Biochemist: The target is the 4'-phosphopantetheinyl transferase Sfp from Solibacillus: MTTIAYCKINEMPTDWQRYLPFLENDVVERVGRMRKTEDQLRTVCAHLLTKMMLVTTYEKELSEVRFTKDSNGKYQLGQDLHFNLSHSGNYVACAISDFPVGIDVEQQVTRDFSLFQTLWSEEENHLYKLLEQEAFYALWTAKESYGKYKGFGLHDSLMEATIRQDGTIHHPASRVTARTIPFFLAPGYSAAVCLEDSLETVTHAQWAQIETFFTKKIATYAKK

The starting minibinder is: MPFSFFSSPEYKIALFEPLYEMLKESGSSWYDQDFTEDDVVRILMRYAGWTEEDLEEARAYLRR

The two are predicted to dock like this:
Amino acid sequence: MTTIAYCKINEMPTDWQRYLPFLENDVVERVGRMRKTEDQLRTVCAHLLTKMMLVTTYEKELSEVRFTKDSNGKYQLGQDLHFNLSHSGNYVACAISDFPVGIDVEQQVTRDFSLFQTLWSEEENHLYKLLEQEAFYALWTAKESYGKYKGFGLHDSLMEATIRQDGTIHHPASRVTARTIPFFLAPGYSAAVCLEDSLETVTHAQWAQIETFFTKKIATYAKK
Amino acid sequence: MPFSFFSSPEYKIALFEPLYEMLKESGSSWYDQDFTEDDVVRILMRYAGWTEEDLEEARAYLRR
Repeated sequence: MTTIAYCKINEMPTDWQRYLPFLENDVVERVGRMRKTEDQLRTVCAHLLTKMMLVTTYEKELSEVRFTKDSNGKYQLGQDLHFNLSHSGNYVACAISDFPVGIDVEQQVTRDFSLFQTLWSEEENHLYKLLEQEAFYALWTAKESYGKYKGFGLHDSLMEATIRQDGTIHHPASRVTARTIPFFLAPGYSAAVCLEDSLETVTHAQWAQIETFFTKKIATYAKK
Repeated sequence: MPFSFFSSPEYKIALFEPLYEMLKESGSSWYDQDFTEDDVVRILMRYAGWTEEDLEEARAYLRR
């Protein structure tokens, strides 16, 4: 079972720094180095959303939800609980799953898509209208979600895979049973998840829900 | 575009900046915000088949 939640960052309060104690020290330090407030908001919101979803879905204590990074820089929580996060523009998203999972969301930008033709397989160039913005970003987010699912990041094998329009994945060197699923985020955005099982839900979480969840935790900490 | 354009230095320079921007944006949601020029360079060598000379020309262009 795989579940997705996403949130719009523009409803976050000006005192968002009050939530930093819930994040790992390396995340807090990274946020402190960011020059743009929107980058800070995206990062903080994505991590808070993911932690809330893990706590509520798997009945964990917040203290049990401490992220580490694997050798490729992918955030993880031990070996048994799978999640992935992404953010772009005004949105953050997370996927949580019983199996390895990758998620990618991208705010679309108009550009000369013909320049990218050499990156796609011959099959992809024939099956997709990749000079059109929607099709370009549909394939891009599908490939990114697959790379994040594998945990290799921007590995060269990412471009060796062919992703078909039904979401099935062909790689010349391996059998891939995972598939990609596009999902709707917002107008002008593309989003995809790569998963082994089924997509159960996609939920638009409101900042107020995140705020309520963590405000209760702040009050608990203050009482000691 | 002529078929020979896609193997030309002109094409490689034209692709560099938009591909760099897309990889940099994608990298920020993978690792941390310090996705470096060296990371992009490594990826371009692998994905676009760029030589060291191609990369040096592109780096010089980006700094101008």

Structural biologist: Every structure and change in binding here is computed, not measured.

Biochemist: Should the binder mutations Y11L, P18R, M22Q and I43M be avoided?

Structural biologist: Together, yes; predicted binding drops sharply, with no reliable placement. In the binder's second helix, Tyr11 hydrogen-bonds to the target's Leu115 backbone and Thr118, Pro18 meets its Phe116, and Met22 nestles among its Arg111, Phe116, Phe136, Tyr137 and Trp140. Ile43, in the third helix, has no stable partner. Losing the hydroxyl and putting an amide among aromatic rings may both hurt.

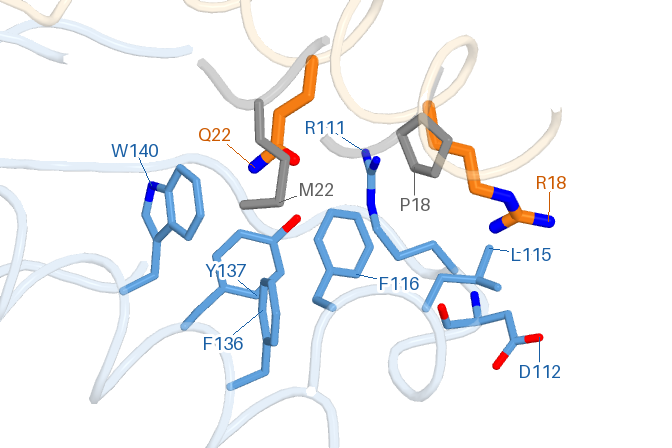
M22Q and P18R near target Arg111, Phe116 and Trp140, with old side chains gray, new ones orange and target residues blue. In every panel, a dashed line is a polar contact in that particular model; the text follows the consensus of the predictions, so the two can differ.

Biochemist: Would swapping the starting design for the Y11S, L19E, Y47W variant improve our hit?

Structural biologist: No, a major predicted setback, with no dependable pose. Serine probably cannot match Tyr11's reach, and glutamate puts charge where second-helix Leu19 meets the target's hydrophobic Phe116 and Leu119. Tryptophan replaces third-helix Tyr47, which touches target His155 and Met159 and bonds to the Asp156 backbone.

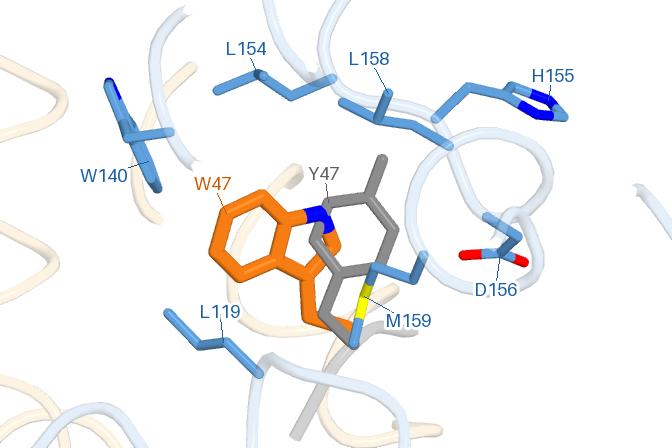
Y47W near target His155, Asp156 and Met159.

Biochemist: Rate M1A, E25V, Q33E and Y47F as positive, negative or null for affinity.

Structural biologist: Null, the prediction says, so the starting design stays. Terminal Met1 and loop residue Gln33 only graze the target. Val25 removes a second-helix negative charge near target Glu106, while Phe47 loses the backbone hydrogen bond but leans on target Leu119 and Met159. Gains and losses may cancel.

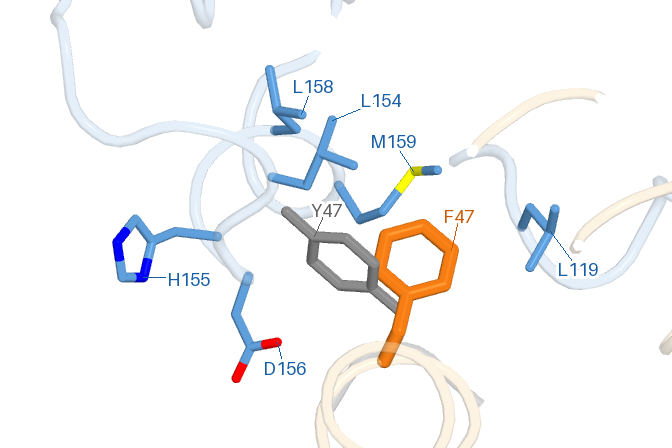
Y47F near target Leu119, Asp156 and Met159.

Biochemist: Should we avoid M22V, D32E and Q33W?

Structural biologist: As a set, yes; predicted binding falls and the placement is uncertain. Short, branched valine may underfill Met22's aromatic pocket, though the loop also gains bulk where Asp32 and Gln33 approach target Arg30.

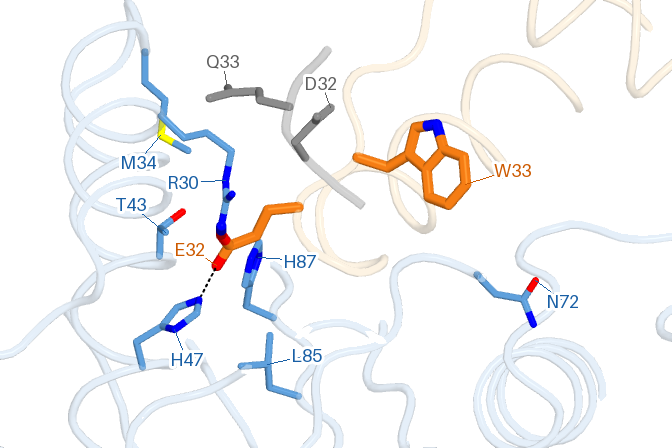
D32E and Q33W near target Arg30, Asn72 and His87.

Biochemist: Would switching to P18E, G27A and W50Y improve our hit?

Structural biologist: Yes, a predicted improvement, and this candidate becomes the current lead. Glu18 keeps proline's contact with target Phe116, adds Leu115 and forms a salt bridge with Arg111. Ala27, in the second helix, and Tyr50, in a loop, make no lasting target contact. The charge pairing could explain the gain, as could a steadier helix without proline and glycine.

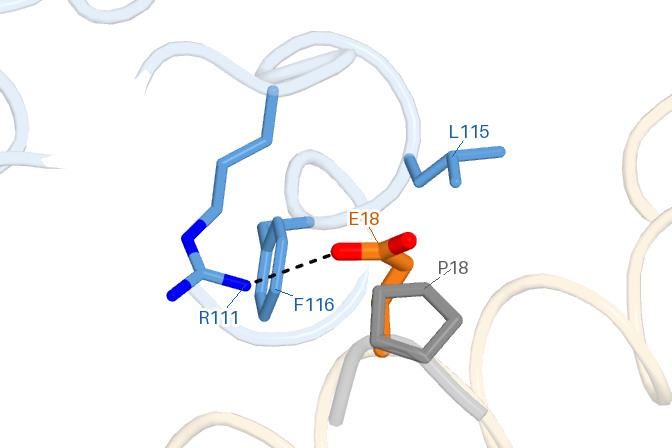
P18E with target Arg111, Leu115 and Phe116.

Biochemist: How do A14Q, E25D and R46Q rate for affinity?

Structural biologist: Null, most likely; the prediction leaves the current lead in place. Second-helix Gln14 touches target Leu115 as alanine does. The lead's Glu25 pairs with target Arg111 and its third-helix Arg46 with target Glu160. Both salt bridges vanish, suggesting neither is essential.

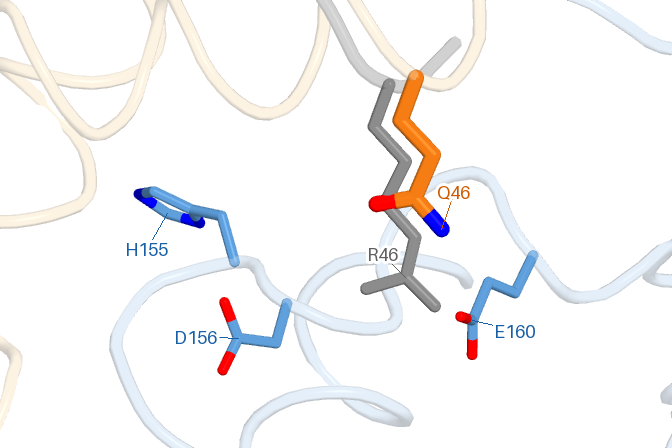
R46Q near target His155, Asp156 and Glu160.

Biochemist: Should S26R, S29H and W30Y be avoided?

Structural biologist: Together, yes; modelled binding drops. Arg26, in the second helix, gains salt bridges to target Asp104, Glu106 and Glu144, where serine makes only slight contact. In the loop, His29 bonds to the target's His87 backbone but gives up Ser86. Tyr30 keeps target Lys148 and Leu154 but loses tryptophan's contacts with Gly147 and Gly153, and binder Asp32 lets go of target Arg30. The new charge pairs apparently cannot offset a poorer loop fit.

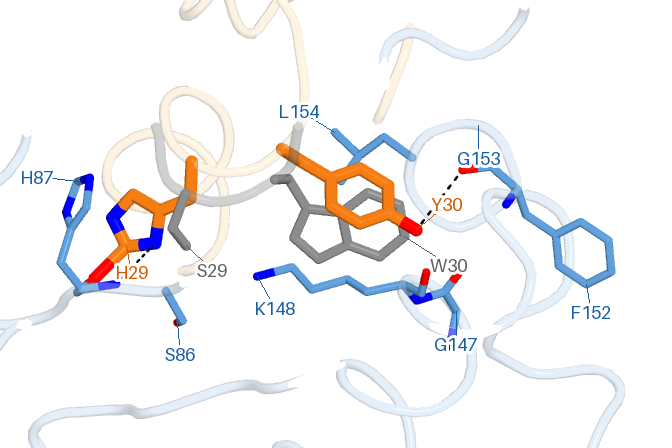
W30Y and S29H near target His87, Lys148 and Leu154.

Biochemist: Would replacing the current lead with the Y11H, M22A, E25D variant help?

Structural biologist: No, a predicted setback. Asp25 holds the salt bridge to target Arg111 this time, but His11 loses tyrosine's hydrogen bonds, and Ala22 reaches only Phe116 and Trp140 in the target pocket. Both replacements look too short.

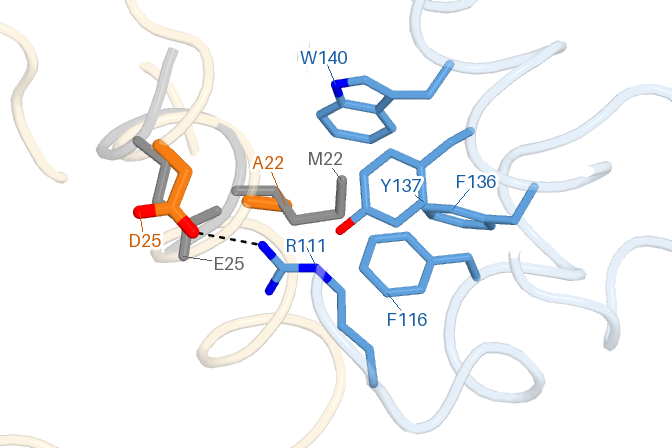
M22A and E25D near target Arg111, Phe116 and Trp140.

Biochemist: Rate M22P, D32N and D34I for affinity.

Structural biologist: Strongly negative in the prediction, with no trustworthy pose. Proline removes Met22's pocket-filling side chain and may distort the helix. In the loop, the lead's Asp32 pairs with target Arg30 and hydrogen-bonds to Tyr75, while Asp34 pairs with target Arg33. Neutral replacements cannot make those salt bridges.

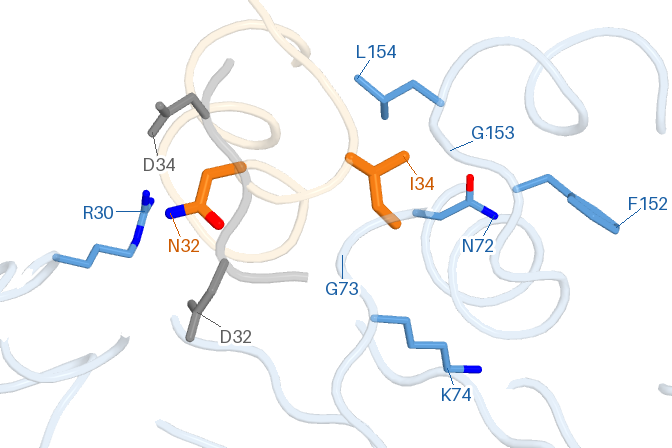
D32N and D34I, laid onto the earlier design's pose, near target Arg30, Asn72 and Lys74.

Biochemist: Should we steer clear of M22F, R42I and Y47R?

Structural biologist: In combination, yes; computed binding drops. Phe22 touches the same target residues as methionine, and third-helix Ile42 meets target His155 as arginine does. Arg47 trades target Glu160 for Leu119, bringing charge to a hydrophobic patch. That may hurt, as may the contacts lost by binder Leu15, Leu19 and Arg46.

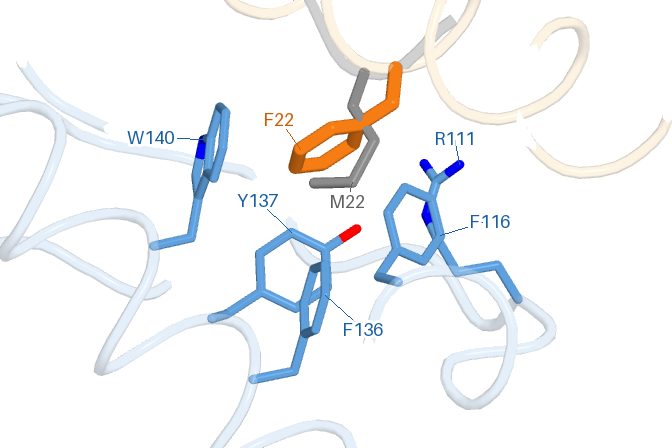
M22F among target Phe116, Phe136, Tyr137 and Trp140.

Biochemist: Would the Y11I, M22F, D32E variant improve on the current lead?

Structural biologist: No, it is a predicted step back. Glu32 preserves aspartate's interactions and adds a hydrogen bond to target His47, and Phe22 again occupies the pocket. But Ile11 loses hold of the target, and binder Phe6, in the first helix, and Ala14 lose contacts too. I suspect the missing tyrosine, without clearing Phe22.

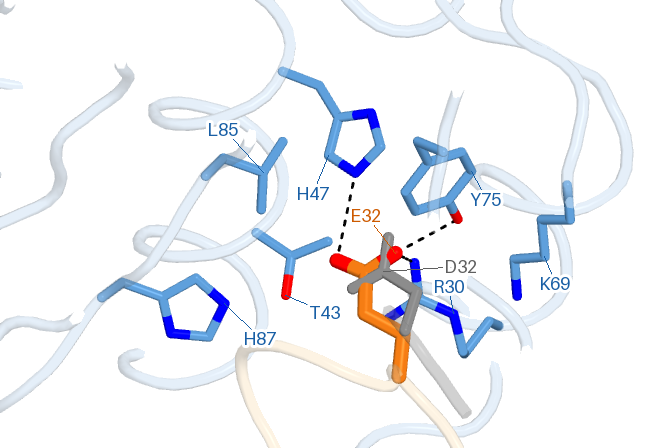
D32E near target Arg30, His47 and Tyr75.

Biochemist: Are E18D, M22N, L23M and Q33N positive, negative or null?

Structural biologist: Very negative, by prediction, and the binder cannot be placed reliably. Asparagine is short and polar for the aromatic pocket, and Asp18 has less reach toward target Arg111. Second-helix Leu23 lies against target Trp140 and Leu154, and Gln33 is peripheral. Their replacements cannot be judged separately.

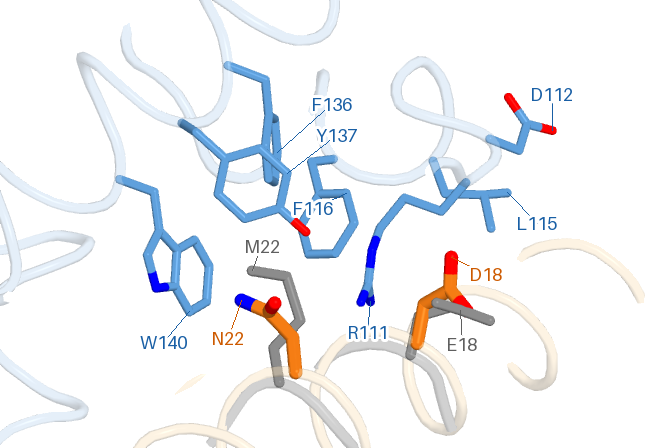
M22N and E18D near target Arg111, Phe116 and Trp140.

Biochemist: Should L19D, E25Q and Y47H be avoided?

Structural biologist: Together, yes; predicted binding falls steeply, with no credible pose. Gln25 drops a salt bridge that seems dispensable, and His47 shrinks the ring beside target Met159. I suspect Asp19 most: it puts charge where the lead's leucine meets target Phe116, Leu119 and Trp140.

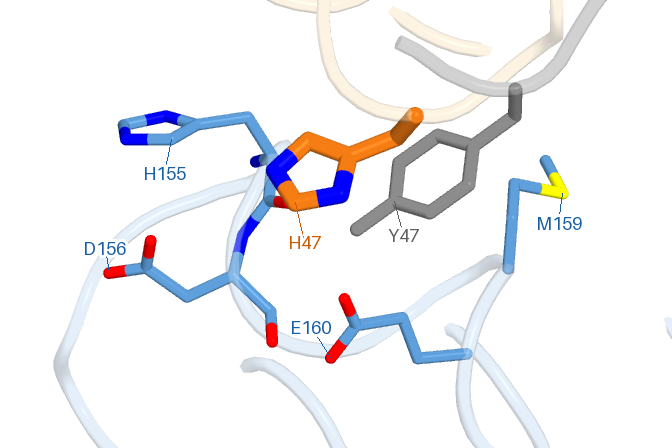
Y47H, laid onto the earlier design's pose, near target Met159 and Glu160.

Biochemist: Would swapping in L15F, L23M and I43F improve our hit?

Structural biologist: Yes, a predicted improvement, making this the current lead. Second-helix Phe15 covers target Leu115 and Phe116, where leucine meets Phe116 and Leu119. Met23 leaves target Trp140 and Leu154 for His155, bonding through its own backbone. Phe43 reaches target Leu119, Leu158 and Met159, where the previous lead's isoleucine touches only His155. Burying more hydrophobic surface plausibly helps, though no mutation is isolated.

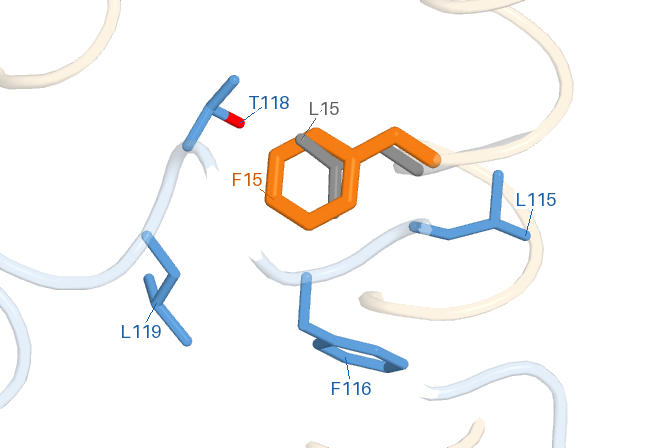
L15F near target Leu115, Phe116 and Leu119.

Biochemist: Rate Y11W, L19F and Y31L for affinity.

Structural biologist: Heavily negative, the prediction suggests. Phe19 broadens contact, adding target Leu119 and Leu158, but Trp11 loses tyrosine's hydrogen bonds. The loop's Tyr31 rests against target Gly73 and Lys74 and bonds to the Lys148 backbone, whereas Leu31 moves to Thr43, Leu85 and His87. Extra hydrophobic contact seems a poor substitute for these tyrosines.

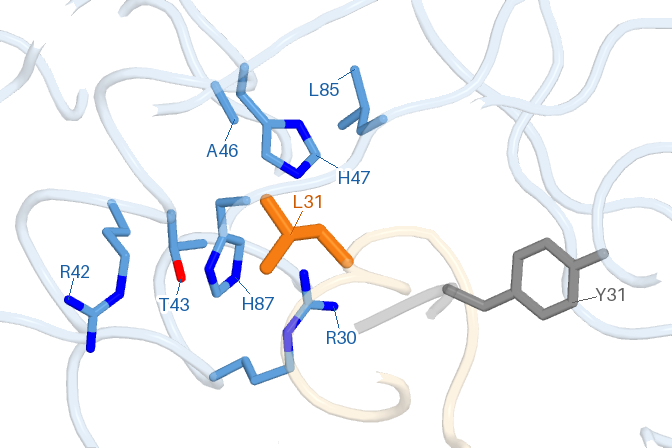
Y31L near target Thr43, Leu85 and His87.

Biochemist: Should we avoid F15R, E25L, F43M and Y47F?

Structural biologist: As a group, yes; modelled binding drops sharply and the binder shifts. Arg15 bonds to target Thr118 but leaves Phe116, and Met43 disengages. Leu25 loses the salt bridge to target Arg111, Phe47 the hydrogen bond to target Glu160, and unchanged Tyr11 its bond to the target backbone. Since Y47F and an uncharged position 25 appear in a neutral candidate, the lost rings at 15 and 43 are likelier causes.

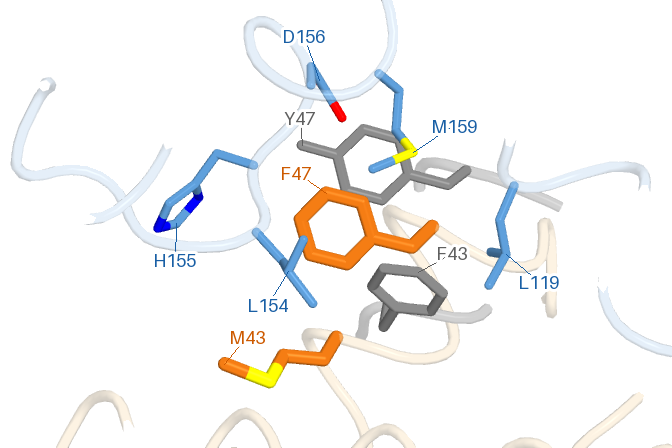
Y47F and F43M, with the old binder laid onto the new pose, near target Leu119, Leu154 and Met159.

Biochemist: Would the S28G, M45K, R46K, A48L variant improve on the current lead?

Structural biologist: Yes, a predicted improvement, so it takes over. In the third helix, Leu48 reaches target Thr118 and Met159, where alanine has no stable contact. Lys46 pairs with target Asp156 instead of Glu160, and binder Phe15 adds target Leu119. Loop residue Gly28 only brushes the target and Lys45 stays clear. Extending the hydrophobic face is a plausible explanation.

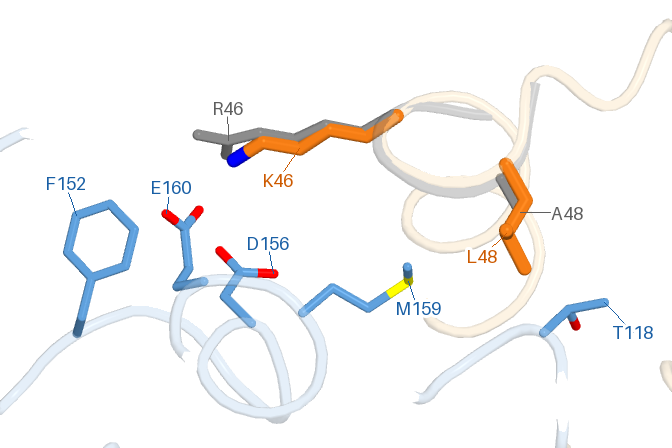
R46K and A48L near target Thr118, Asp156 and Met159.

Biochemist: Which design is best overall?

Structural biologist: That candidate, predicted with a confident interface and far better binding than the start. It carries L15F, P18E, L23M, G27A, S28G, I43F, M45K, R46K, A48L and W50Y: MPFSFFSSPEYKIAFFEELYEMMKESAGSWYDQDFTEDDVVRFLKKYLGYTEEDLEEARAYLRR

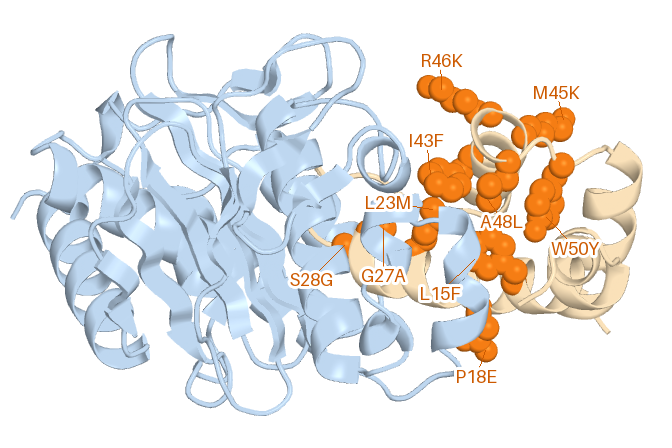
The final complex, with the target pale blue, the binder pale orange and side chains that differ from the start as orange spheres.

Biochemist: What does this target want from a binder?

Structural biologist: The predictions favor a broad hydrophobic face edged with polar contacts, though mutations always come in groups, so individual roles are inferred. On the binder, keep Met22 in the target's aromatic pocket and Tyr11 bonded to its Leu115 backbone and Thr118; every candidate replacing either fares worse. Phe15, Leu19, Phe43 and Leu48 suit the target surface running from Leu115, Phe116 and Leu119 to Met159.

In the binder's loop, the predictions favor Trp30 and Tyr31 around target Lys148, and an acid at 32 facing target Arg30. Binder Glu18 complements target Arg111, while the salt bridges from positions 25 and 46 look optional. Avoid charge at binder positions 15 and 19, and short or polar side chains at 22.